The antibody Fv covered a charged surface of Streptomyces arsenate reductase, made up of loops, neighbouring helices and a little strand. Lysines and arginines lay there among glutamates and small nonpolar patches.

Target: MSPMEIWINPACSKCRGALSLLDAEAAEYTVRRYLEDQPTEDEIRDVLDRLGLEPWDITRTQEAVAKELGVREWGREAKDREQWVAALASHPKLIQRPIITADDGSAVVARTDEAVRDALGRRPSA

Starting design: VH: QITLKESGPTLVKPTQTLTLTCTFSGFSSPFSYLDFSWIRQPPGKALEWLASIDSDDFRAYNPSLKSRLTVTKDTSKNQVVLTMTNMDPVDTATYYCARITDGSPDYWGQGTLVTVSS VL: DIQMTQSPSSLSTSVGDRVTITCRASQDIRDLLAWYQQKPGKAPKLLIYDATTLESGVASRFSGSGSGTDFTFTISSLQPEDVATYFCQQNYDTPDTFGQGTKLEIK

Co-folded model of the target and the binder:
Amino acid sequence: MSPMEIWINPACSKCRGALSLLDAEAAEYTVRRYLEDQPTEDEIRDVLDRLGLEPWDITRTQEAVAKELGVREWGREAKDREQWVAALASHPKLIQRPIITADDGSAVVARTDEAVRDALGRRPSA
Amino acid sequence: QITLKESGPTLVKPTQTLTLTCTFSGFSSPFSYLDFSWIRQPPGKALEWLASIDSDDFRAYNPSLKSRLTVTKDTSKNQVVLTMTNMDPVDTATYYCARITDGSPDYWGQGTLVTVSS
Amino acid sequence: DIQMTQSPSSLSTSVGDRVTITCRASQDIRDLLAWYQQKPGKAPKLLIYDATTLESGVASRFSGSGSGTDFTFTISSLQPEDVATYFCQQNYDTPDTFGQGTKLEIK
Repeated sequence: MSPMEIWINPACSKCRGALSLLDAEAAEYTVRRYLEDQPTEDEIRDVLDRLGLEPWDITRTQEAVAKELGVREWGREAKDREQWVAALASHPKLIQRPIITADDGSAVVARTDEAVRDALGRRPSA
Repeated sequence: QITLKESGPTLVKPTQTLTLTCTFSGFSSPFSYLDFSWIRQPPGKALEWLASIDSDDFRAYNPSLKSRLTVTKDTSKNQVVLTMTNMDPVDTATYYCARITDGSPDYWGQGTLVTVSS
Repeated sequence: DIQMTQSPSSLSTSVGDRVTITCRASQDIRDLLAWYQQKPGKAPKLLIYDATTLESGVASRFSGSGSGTDFTFTISSLQPEDVATYFCQQNYDTPDTFGQGTKLEIK
């Protein structure tokens, strides 16, 4: 059973808030600094499956690189997924954060205390 | 305590190149993770975004000024540097550096007034 | 470029009054709008981002609303320390652009 993992940008206030709450709850977790340890396309696909989301749902379109790429004009259908996944892998700044992979193998974009607590409550079924 | 301090000449002549340095200190996060922007404010006028440089060294420039602007980071000195060529009196403004969080300049330096005149 | 038009350009009102400032974008910017306070001789201070989210440490009398093209900034009960110029800013598209500002004074 892998421990809970959290994808972190240390400069992000939501990431710091999530870490503080996890520490206050004495949670056991590992940290992935995804801007340094960049996710592969396969890792991004895996995280999207665990989130139950599409790549455009976790793309930060306000980032300067997103504006340069014109991602807002990209298609959002099944045939378009790989373009978005490739962009997220090539430009990890685009990835919405923090992302927590919970103990039950699901994932959450944990930008609120409620979302962090939700992830903490996700235990493997008996 | 986080501080951002703009430094450089306060008076330049038309056609000269302006170089401004922003020095950051007191960060809880490593400087290399931070995103920064340069913004100016001509006297009595609206703020104007000039350039940004993010944690992965991606650089963006105001398209109307792009041919005149260069932004760089010096991680060893915790500095962001703006260069603006071919200065003109209309470029007289207070120049600010700022940290960006989630696309918004959320912590600003106090600014430096740059006057361009003969 | 996305034009940001603020209204009014200046406003004079009394302590305790409700203050409303509007900002209109020339195109749909979703909720990617911020509000800043700038006191004379000082750098701008971020108050609200993503149209409605209050920055940490900012007084609860400040609020923002709206999406798309029309945005409102509200001070529920004006305090003497709120005398400043207020700016909106969009970060939807390059270049980021700012409103011209609203100068707020106390009668």

All structures and binding outcomes described here were computed, not measured. Numbering runs sequentially along each chain, without an antibody scheme.

## Design 1: Two tyrosines

Heavy-chain D102->Y with light-chain T94->Y, set against the starting design, came out far worse in predicted binding. The aspartate had formed salt bridges with target R60 and R97, while the threonine had only grazed target K67. The variant could not be placed reliably. Losing an acid beside two arginines was a plausible cause, though neither edit was tested alone.

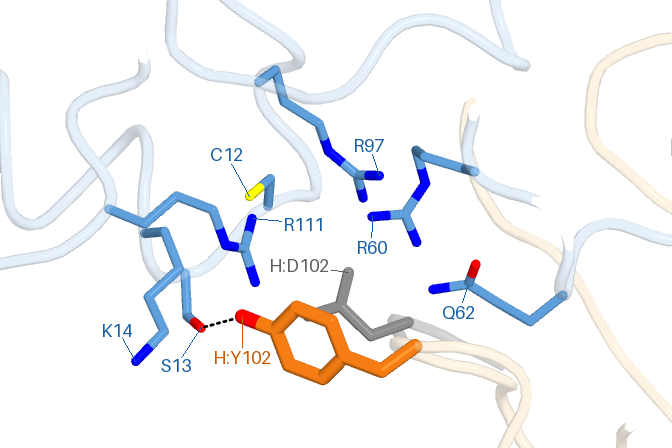
Heavy-chain D102->Y, with the old side chain gray, the new one orange, and target residues, including R60 and R97, blue. These views use one predicted model apiece and draw its polar contacts as dashes; the text counts only contacts that most of the models share.

## Design 2: Arginine, tyrosine and leucine

According to the model, heavy-chain S55->R and D102->Y with light-chain Y49->L likely weakened binding greatly. Heavy-chain S55 had brushed target L35 and K93, and light-chain Y49 had brushed target K14. Again no dependable arrangement emerged, which cast suspicion on the shared loss of heavy-chain D102.

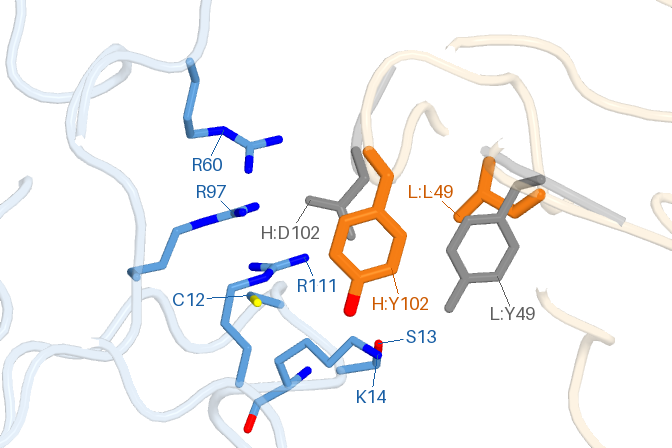
Heavy-chain D102->Y and light-chain Y49->L, laid onto the earlier pose, near target K14, R60 and R97.

## Design 3: Branched side chains

Heavy-chain L34->I with A60->V was unfavorable for predicted binding. The isoleucine gave up the leucine's faint contact with target A11, while the valine settled against target A64. These small changes did not explain the decline, and the starting design remained the running best.

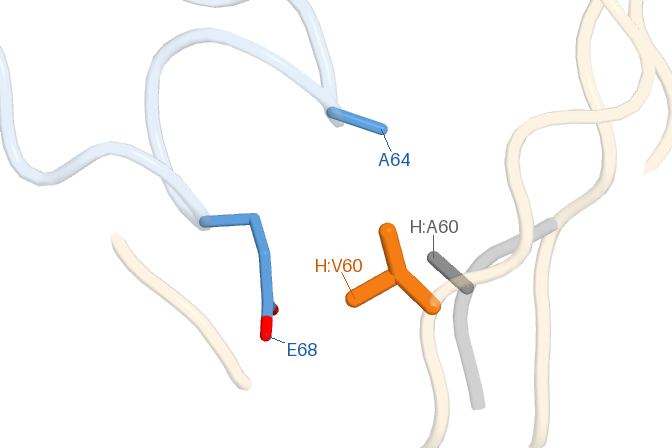
Heavy-chain A60->V beside target A64 and E68.

## Design 4: A hydroxyl and an acid

As I read the prediction, heavy-chain F58->Y with G103->D was a large gain for binding. The glycine had made no lasting contact, whereas the aspartate formed a salt bridge with target R60 and both hydrogen-bonded to and rested against target Q62, despite nearby target E63. The tyrosine kept the ring's contacts with target V65 and E68, but not A64.

Heavy-chain D102 exchanged target R60 for hydrogen bonds to target S13, and light-chain N91 and D96 let go of target K67. The new acid seemed the likelier contributor, but the edits were not separated. Both were carried forward.

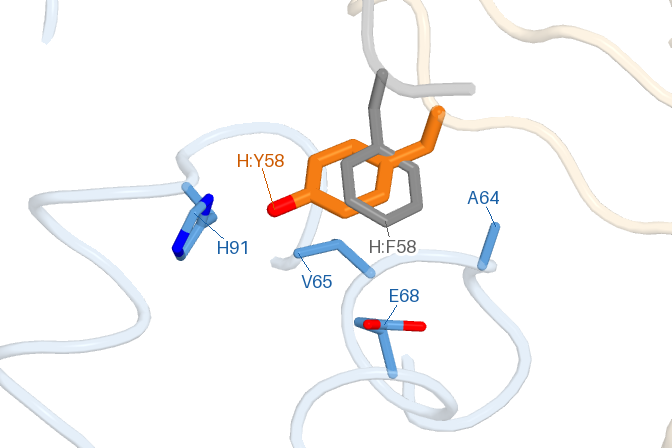
Heavy-chain F58->Y near target A64, V65 and E68.

## Design 5: Smaller side chains

On introducing heavy-chain D35->S, S55->A and Y58->D, we saw much looser predicted binding. The new serine lost the salt bridge to target K93, and the alanine only skimmed target A11. Heavy-chain position 58 abandoned target V65 and E68 to pair with K93. The binder shifted, and heavy-chain Y33 lost target E36. New salt bridges apparently could not repay these losses.

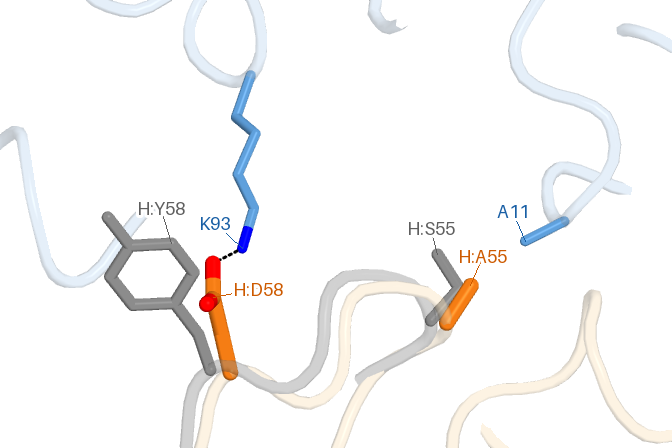
Heavy-chain Y58->D and S55->A near target A11 and K93, with the old binder laid onto the new pose.

## Design 6: A ring and a charge

Heavy-chain D56->F with light-chain T53->D, compared with the running best, gave better predicted binding. Where the old aspartate had scarcely reached target K93, phenylalanine lay against target L35, P92 and K93. Lysine's long hydrocarbon stem can support a ring, despite its charged tip.

The light-chain edit turned a hydrogen bond with target K14 into a salt bridge, although light-chain D50 lost its own bridge to that lysine. Either edit could have helped, and both were kept.

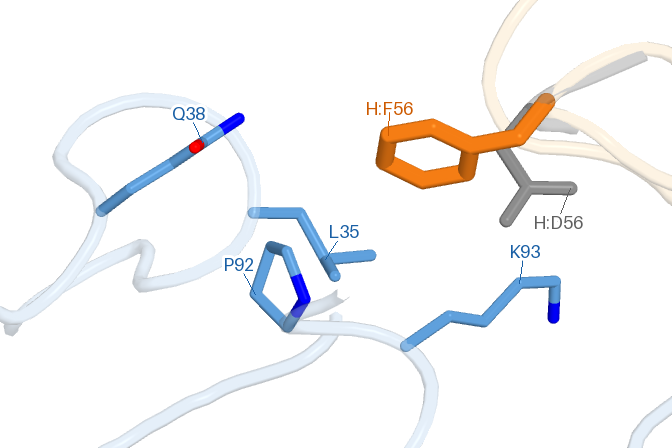
Heavy-chain D56->F beside target L35, P92 and K93.

## Design 7: Methionine and serine

By the model's account, heavy-chain S55->M with light-chain D50->S likely left binding about the same. Methionine added packing against target L35 and K93, while serine gave up a salt bridge with target R111. A gain and a loss may have cancelled, and neither edit was kept.

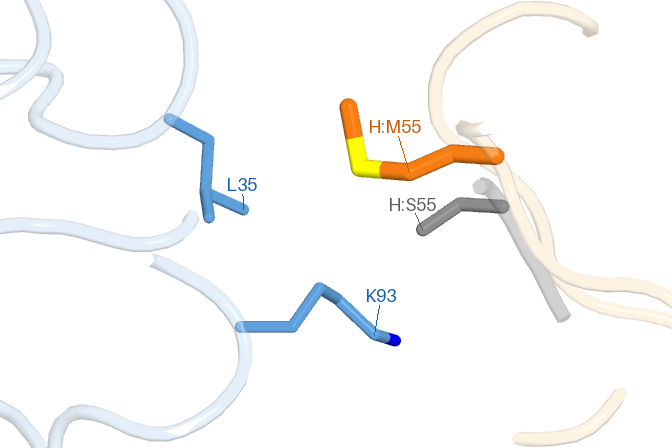
Heavy-chain S55->M beside target L35 and K93.

## Design 8: Two glutamates

Heavy-chain S55->E with light-chain D53->E was strongly unfavorable for modelled binding. The heavy-chain glutamate gained a salt bridge with target K93, and the light-chain glutamate preserved the one with target K14. However, heavy-chain D54 and F56 both stopped packing against target K93. That may have cost something, but the contacts did not fully explain so large a drop.

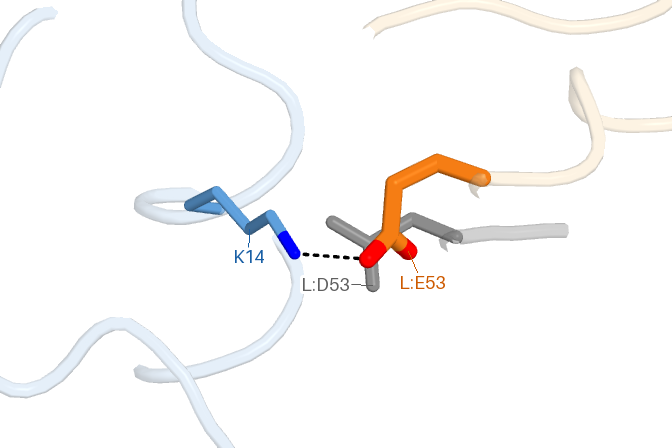
Light-chain D53->E beside target K14.

## Design 9: Two aromatics

To my eye, heavy-chain S29->F with F56->W was a non-event for predicted binding. Phenylalanine pressed against target A11 and R16, where serine had only grazed target P10 and A11. Tryptophan kept target P92 and K93 but traded L35 for Q38, and heavy-chain Y58 lost target E68. The extra bulk brought no net benefit, so the running best stood.

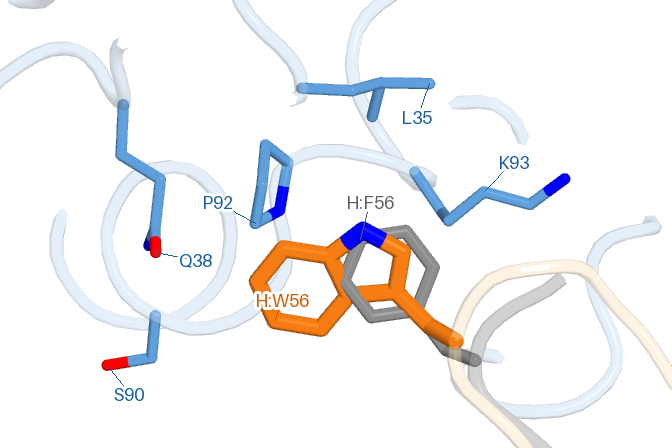
Heavy-chain F56->W near target L35, Q38, P92 and K93.

## Design 10: Leucine, glutamate and isoleucine

With heavy-chain S29->L, Y33->E and S55->I introduced, we saw tighter predicted binding. Two serines with marginal contacts gave way to nonpolar packing: leucine against target P10 and A11, and isoleucine against target L35 and K93.

The glutamate surrendered tyrosine's contacts with target P10 and E36, including a hydrogen bond, for a salt bridge with target R33. It also sat near the like charge of target E36, so its own contribution was uncertain. All three edits were carried forward.

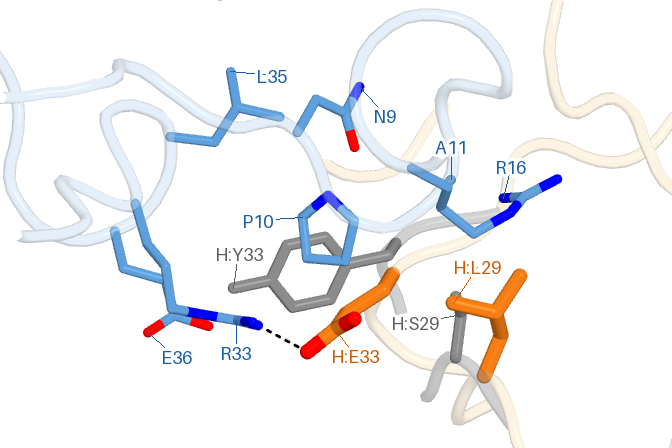
Heavy-chain Y33->E and S29->L near target P10, A11, R33 and E36.

## Design 11: Tryptophan and asparagine

Heavy-chain I55->W with light-chain L32->N, against the running best, was predicted to bind worse. Tryptophan kept target L35 but exchanged K93 for E36. Asparagine lost most of leucine's contact with target Q62, and light-chain T94 lost its hydrogen bond to target K67. Either chain's edit could have been responsible.

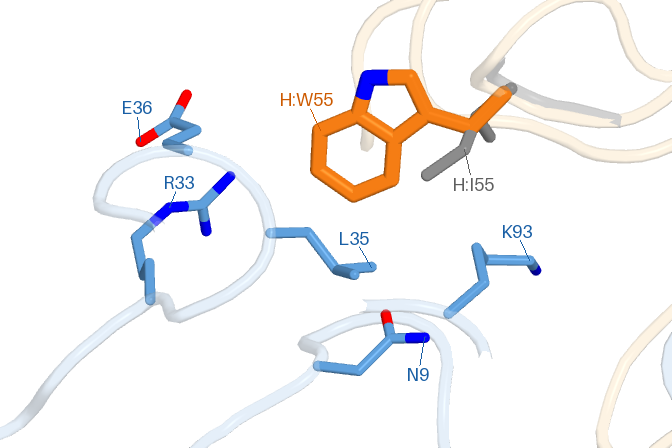
Heavy-chain I55->W near target L35, E36 and K93.

## Design 12: Proline and lysine

The model suggested that heavy-chain A60->P with D102->K likely diminished binding. Proline gained contact with target A64, but lysine lost the aspartate's hydrogen bonds to the side chain and backbone of target S13 and brought positive charge near target R16. This fitted a preference for an acid at heavy-chain position 102, without isolating it.

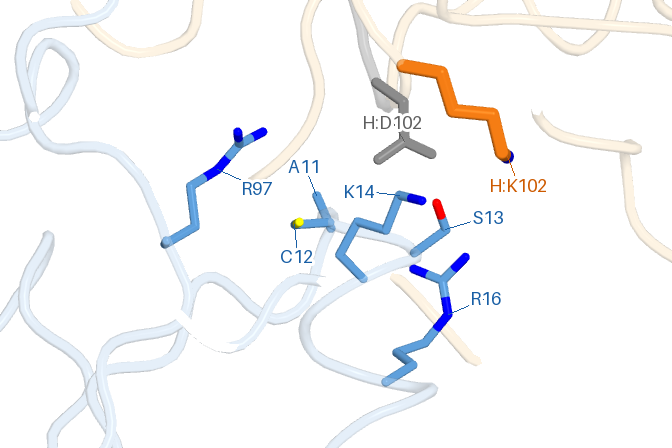
Heavy-chain D102->K near target S13, R16 and R97.

## Design 13: Replacing two aspartates

Heavy-chain D54->P with light-chain D50->Q was highly unfavorable for computed binding. The heavy-chain aspartate had rested against target K93, near E63, and the light-chain one had paired with target R111. No trustworthy placement was found. Since design 7 had tolerated losing light-chain D50, proline distorting its loop was a reasonable but unproven explanation.

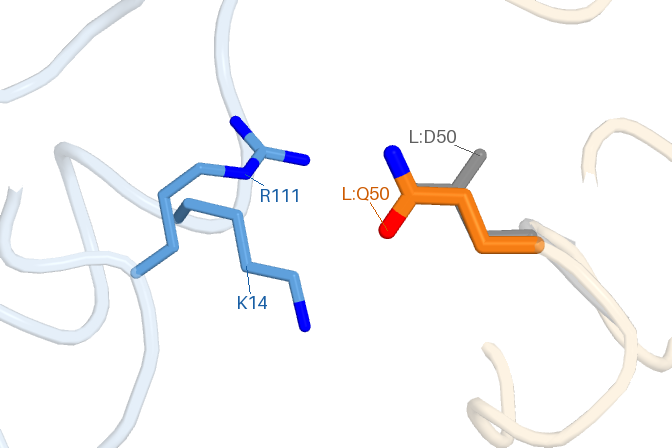
Light-chain D50->Q, laid onto the earlier pose, near target K14 and R111.

## Design 14: Tyrosine and glutamine

In my reading, heavy-chain T101->Y with light-chain D93->Q was a loss for predicted binding. Tyrosine extended threonine's contact with target A11 to C12, S13 and R16, hydrogen-bonding to the last. Glutamine, however, lost the salt bridge with target R72, while heavy-chain I55 and D103 lost packing against target K93 and Q62, respectively. Those losses may have outweighed the ring's new contacts.

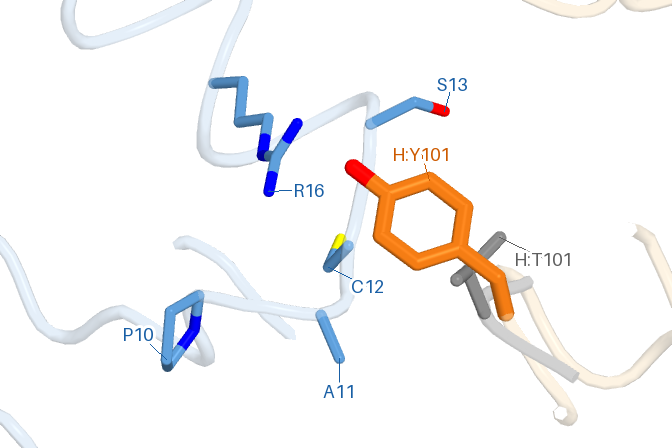
Heavy-chain T101->Y beside target A11, C12, S13 and R16.

## What the predictions favored

Design 10 was the best overall, with far better predicted binding than the start. It carried heavy-chain S29->L, Y33->E, S55->I, D56->F, F58->Y and G103->D, plus light-chain T53->D.

Final design: VH: QITLKESGPTLVKPTQTLTLTCTFSGFSLPFSELDFSWIRQPPGKALEWLASIDIFDYRAYNPSLKSRLTVTKDTSKNQVVLTMTNMDPVDTATYYCARITDDSPDYWGQGTLVTVSS VL: DIQMTQSPSSLSTSVGDRVTITCRASQDIRDLLAWYQQKPGKAPKLLIYDATDLESGVASRFSGSGSGTDFTFTISSLQPEDVATYFCQQNYDTPDTFGQGTKLEIK

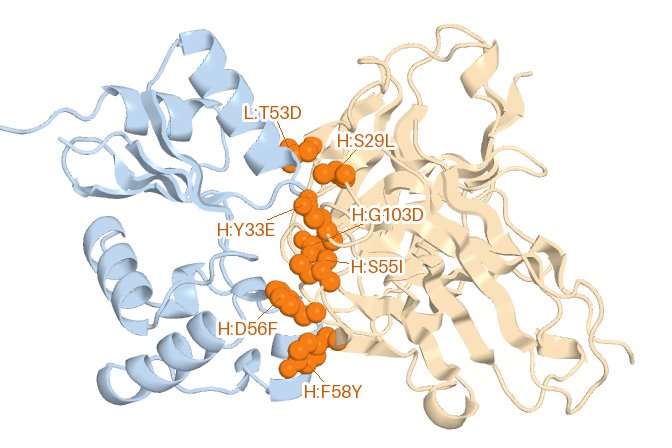
The final complex, with the target pale blue, the binder pale orange, and side chains differing from the start as orange spheres.

The predictions favored acids facing the target's basic and polar groups. Heavy-chain E33, D35, D102 and D103 met target R33, K93, S13 and R60, respectively, while light-chain D50, D53 and D93 met target R111, K14 and R72. They also favored medium-sized nonpolar side chains at heavy-chain positions 29 and 55, and rings at heavy-chain 56 and 58, covering the target patches at P10 and A11, L35 and K93, and V65 and E68.

Because edits came in groups, the warnings remained inferences. The predictions argued against replacing heavy-chain D102, putting proline at heavy-chain 54, exchanging the ring at heavy-chain 58 for an acid, or placing a charged or very bulky residue at heavy-chain 55.